A helical minibinder against an Aha1-like C-terminal domain

A phenylalanine in a surface loop was the landmark of this site on the Activator of Hsp90 ATPase homologue 1/2-like C-terminal domain-containing protein. The site also took in a helix, a tyrosine on a strand and several glutamates. All structures and binding effects described here came from computation, and none was measured.

Target sequence: MNTADFTTTILVSQSPEEVFNAVTNVRGWWSEEIEGNTAAQNDQFDYHYEDVHRCKIELIEVIPNQKVVWLVKENYFNFTEDKTEWTGTKPTFEITAKDGKTELRFTHFGLTSEYECFEICRGAWTNYIQNSLKKLIETGKGEPNATGKPQTENEKRLSKS

Starting binder, 82 residues: QRREELERKAREYLRMIEELEREKAAAEAMFEAMLQRLAARGGSGSAEAEAELERESNRVGNGFFLKIMVLKAMRRRVLRKL

The binder's second helix made most of the contacts, running from target K141 and E143, past N127, Y49 and I120, to the loop bearing F79. Its first helix touched target N154. A script chose the substitutions, all in the binder, and each variant was built on and compared with the incumbent, the best design up to that point.

The first variant was R77→Q. The arginine had hydrogen-bonded to the backbone of target F79 and formed a salt bridge with E81, despite lying near the positive K83. Predicted affinity fell steeply, and no reliable pose emerged. Glutamine is shorter and neutral, so the loss of reach and charge probably loosened this end of the helix.

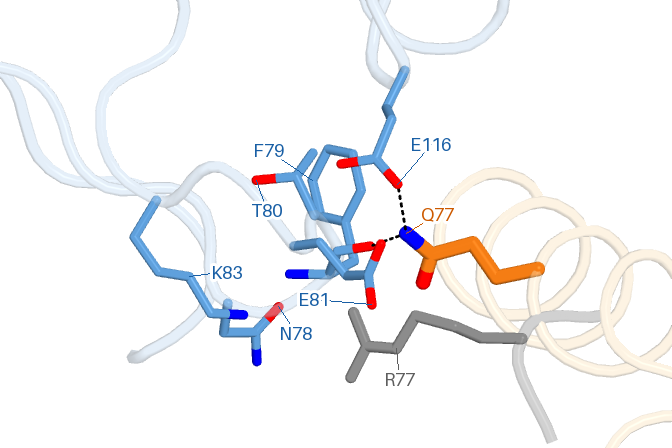
R77→Q near target F79, E81, K83 and E116, with the old side chain in gray, the new one in orange and target residues in blue. In every panel, a dashed line is a polar contact in that particular model; a bond that most other predictions lack is treated as absent in the text.

E19→L/E56→R changed a first-helix glutamate that grazed target N154 and a second-helix glutamate with no lasting partner. The pair came out far behind in the prediction. The model could not place the binder with confidence, and the sparse original contacts explained neither why nor which substitution was responsible.

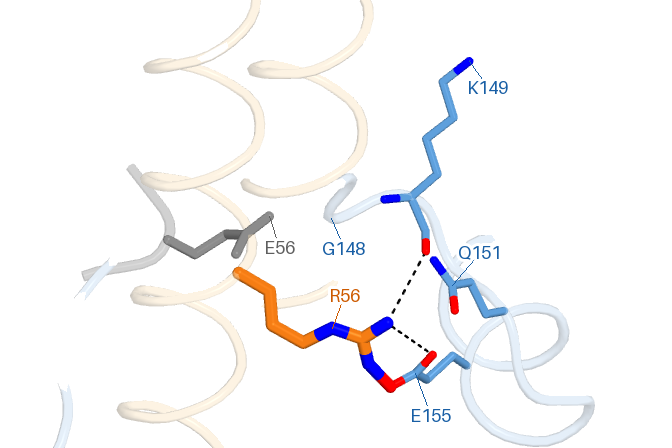
E56→R with target K149, Q151 and E155.

In A73→H, the original alanine had only brushed target F79 and I120. The substitution was predicted to strengthen binding, and the variant became the incumbent. Histidine packed against F79, I120 and E116 and hydrogen-bonded to E116, while binder R77 gained a salt bridge to that same glutamate. The ring seemed to fill spare room with a side chain suited to both nonpolar and acidic neighbors.

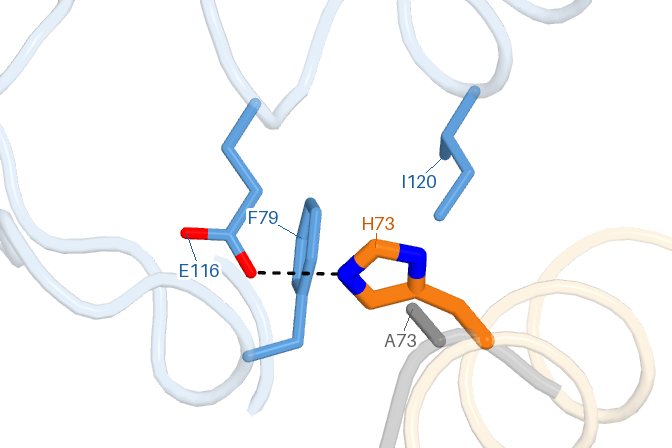
A73→H among target F79, E116 and I120.

Next came E56→Q/K67→R. Position 56 had no regular partner, whereas K67 had formed a salt bridge with target E50. Predicted affinity rose, and both substitutions were carried forward. In a shifted pose, R67 lay against target Y49 and paired with E155, and binder R59 gained a salt bridge to target E32. Q56 remained unengaged. Arginine's flat, charged tip plausibly suited an aromatic ring flanked by acids, but the two substitutions were not tested separately.

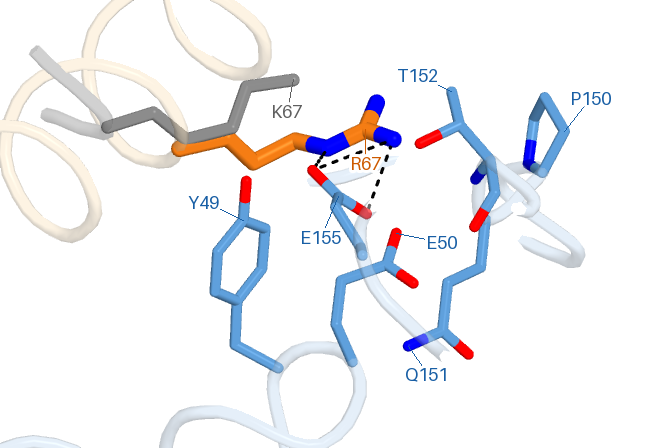
K67→R beside target Y49, E50 and E155.

R59→V/M74→A altered two interface residues. Besides pairing with target E32, R59 had packed on E143 and P144 and hydrogen-bonded to the P144 backbone, while M74 had rested on F79. By the model, this variant was less likely to bind. Valine kept only the E143 contact, and alanine no longer reached the target. Binder R55 picked up a hydrogen bond to the target G142 backbone, but binder N62 lost its bond to N127. Either shortening could have caused the decline.

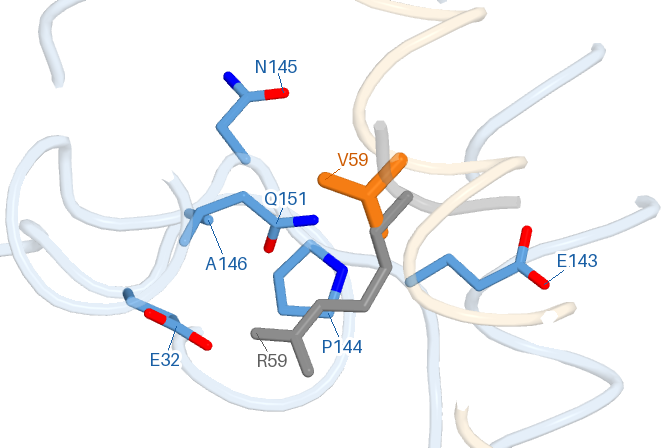
R59→V with target E32, E143 and P144.

R59→N replaced the same arginine alone, the one linking target E32 to the loop around P144. It was predicted to destabilize the complex severely. No dependable pose was found, perhaps because a short, neutral amide could not span those partners.

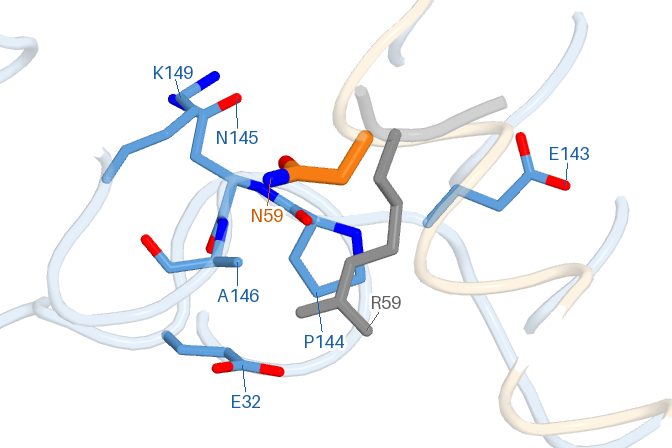
R59→N, laid onto the incumbent's pose, near target E32, E143 and P144.

R55→Y exchanged an arginine that had packed on target K141 and E143, close to the lysine's like charge. Predicted affinity dropped sharply. Tyrosine lay against target Q151 instead, while binder N62 gained a hydrogen bond to the target E143 backbone and binder L66 a contact with Y128. These additions apparently did not make up for leaving the K141 and E143 side chains.

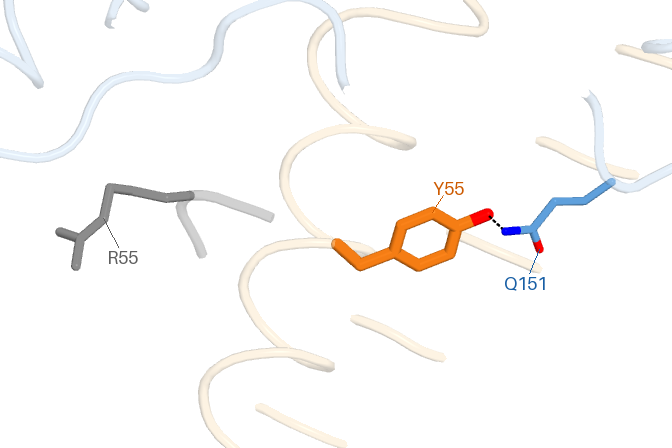
R55→Y beside target Q151, with the old binder laid onto the new pose.

H73→R acted on the histidine nestled among target F79, E116 and I120, which in the incumbent hydrogen-bonded to both E116 and the F79 backbone. The model made this variant much less likely to bind and gave it no trustworthy pose. Although arginine could in principle pair with E116, it was probably too long for a space that alanine had underfilled and a compact ring had fitted.

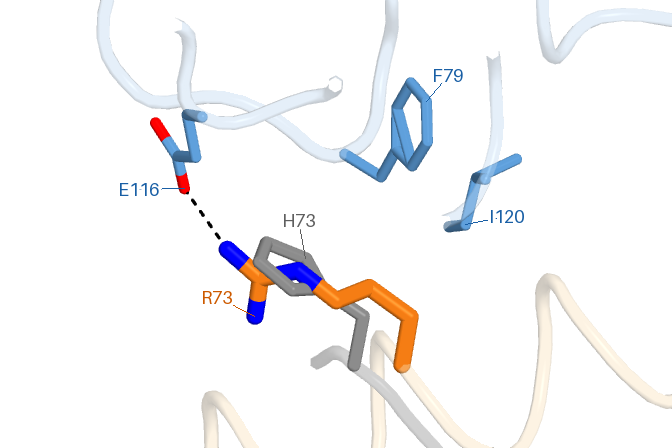
H73→R with target F79, E116 and I120.

E19→R/R59→Q combined a position that by then had no steady partner with the arginine bridging target E32 and P144. It came out behind in the prediction. R19 made no lasting contact. Glutamine retained the E143 packing and the P144 backbone hydrogen bond but lost the E32 salt bridge, and binder E52 gained one with target K141. Every replacement at 59 had given up the pairing with E32, which suggested that the charge mattered, although a contribution from R19 could not be excluded.

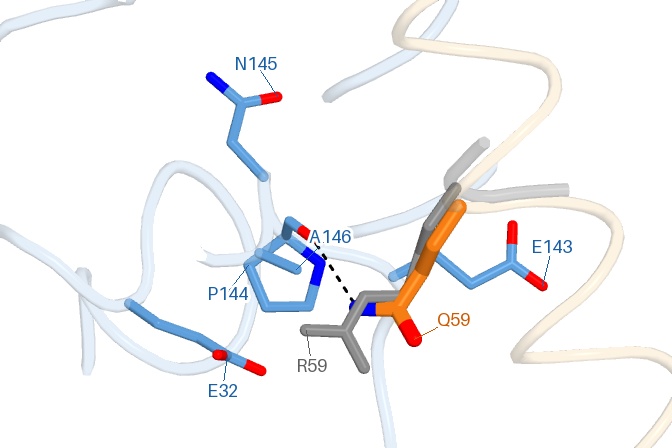
R59→Q near target E32, E143 and P144.

M16→S/R55→K changed a first-helix methionine without a regular target contact and the arginine lying on target K141 and E143. The combination was predicted to weaken binding greatly. Serine stayed off the target, lysine merely grazed target E32, and binder L66 lost its packing on target A124. Positive charge alone seemed insufficient at 55, though losing the methionine might also have disturbed the binder's own fold.

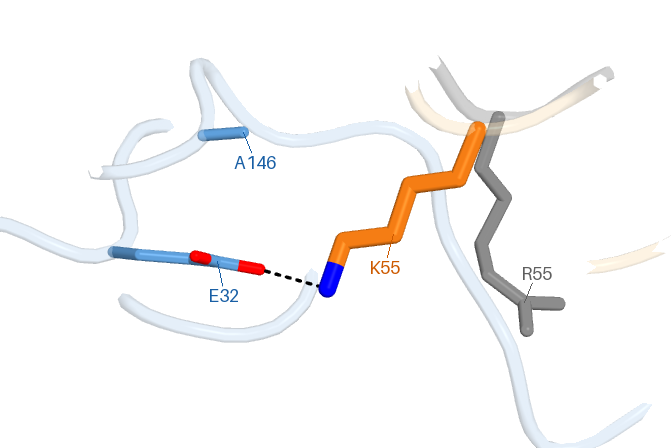
R55→K with target E32 and A146, the old binder laid onto the new pose.

R55→E reversed the charge of the residue packed against target K141 and E143. Predicted affinity fell a long way. Glutamate still touched K141 but formed no salt bridge with it and lost E143, while binder R67 gained a salt bridge to target E50. Repulsion from E143 may have outweighed any attraction to the lysine.

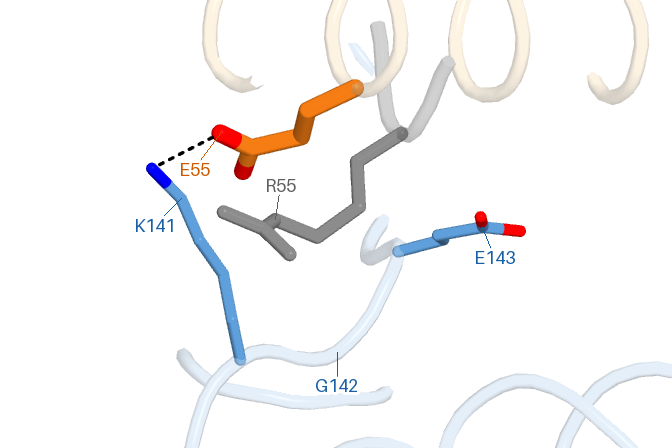
R55→E beside target K141, G142 and E143.

L71→F enlarged a second-helix leucine that had no consistent contact with the target. Predicted affinity was essentially unchanged, and the incumbent stayed. The ring reached target E155 and L158, but this peripheral packing apparently added little.

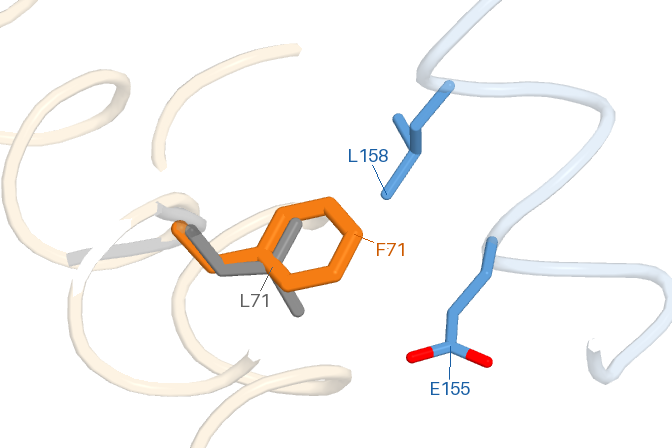
L71→F with target E155 and L158.

R67→A trimmed the side chain that had lain on target Y49 and paired with E155. This was predicted to destabilize the complex. Alanine only skimmed Y49 and L158, although binder L71 now packed on target L158. The lost salt bridge and aromatic contact were the likely cost.

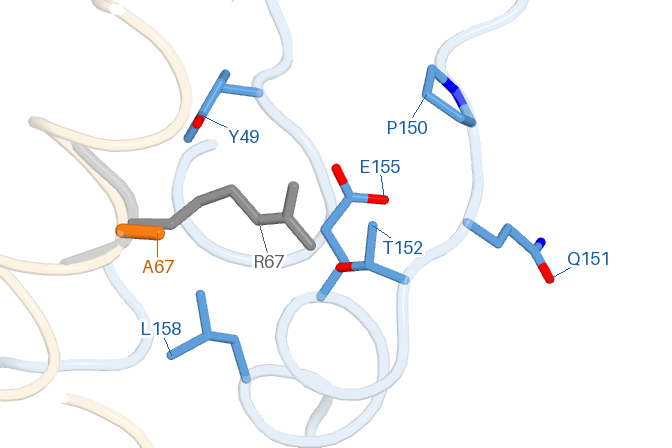
R67→A near target Y49, E155 and L158.

R55→P put proline in place of the arginine resting on target K141 and E143. The variant finished far behind in the prediction. Proline made no steady contact and the pose moved. Binder R59 lost its hold on target E32 and E143, while binder R67 gained a salt bridge to target E50. Proline may have distorted the helix, but like every other replacement at 55 it also abandoned the packing on E143.

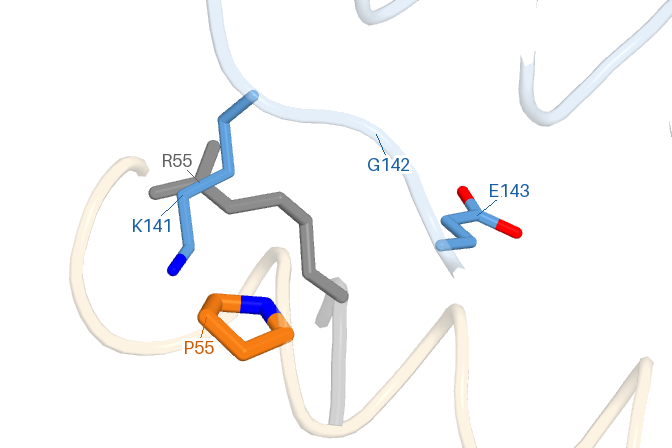
R55→P with target K141, G142 and E143.

G63→N added a side chain to a second-helix glycine whose backbone had hydrogen-bonded to target Y49. Predicted affinity rose, and the variant became the incumbent. Asparagine preserved the backbone bond and added hydrogen bonds to target Y49 and E50. A small amide presumably reached these polar partners without pushing the helix away.

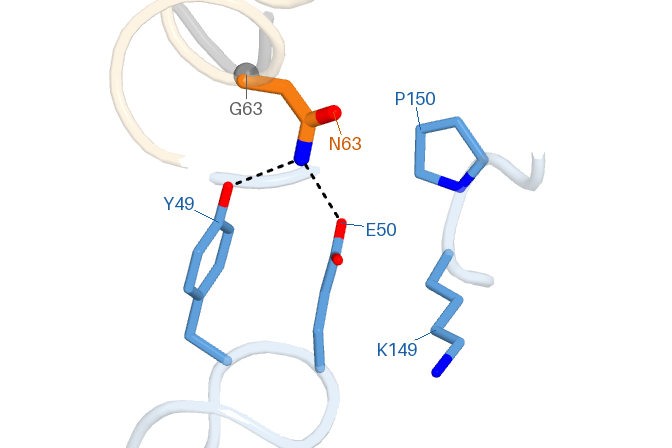
G63→N beside target Y49 and E50.

That variant was the best overall and came out far ahead of the start in the prediction. It carried E56→Q/G63→N/K67→R/A73→H, and in its confidently modelled interface binder R67 paired with target E50 rather than E155.

Final binder: QRREELERKAREYLRMIEELEREKAAAEAMFEAMLQRLAARGGSGSAEAEAELERQSNRVGNNFFLRIMVLKHMRRRVLRKL

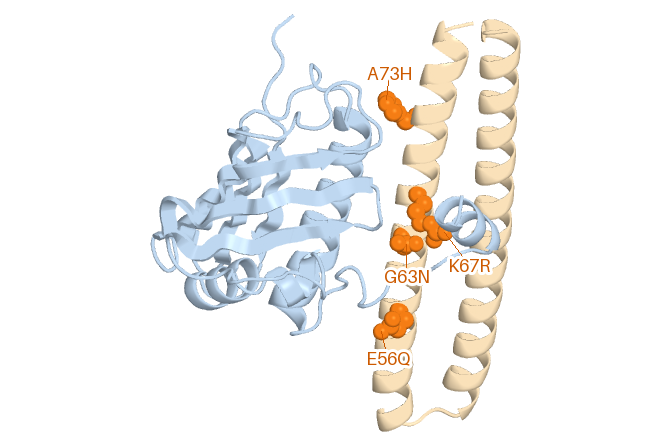
The whole final complex, with the target in pale blue, the binder in pale orange and side chains that differ from the start as orange spheres.

The predictions favored a helix with arginines facing the target's acidic residues: binder R55 against E143, R59 at E32, R67 near E50 or E155, and R77 at E116 and the F79 backbone. Between them, the model preferred compact hydrogen-bonding side chains, asparagine at 63 for target Y49 and E50, and histidine at 73 for target F79, E116 and I120. Binder N58 and N62 supplied further hydrogen bonds, and binder L66, M69, V70 and M74 provided nonpolar packing on target Y49, A124, I120 and F79, though none of these was tested alone. Extra bulk at 71 brought no predicted benefit. The changes to avoid, by the model, were arginine at 73, shortening or neutralizing the interface arginines, and replacing R55, even where its nearness to target K141 made it look unfavorable.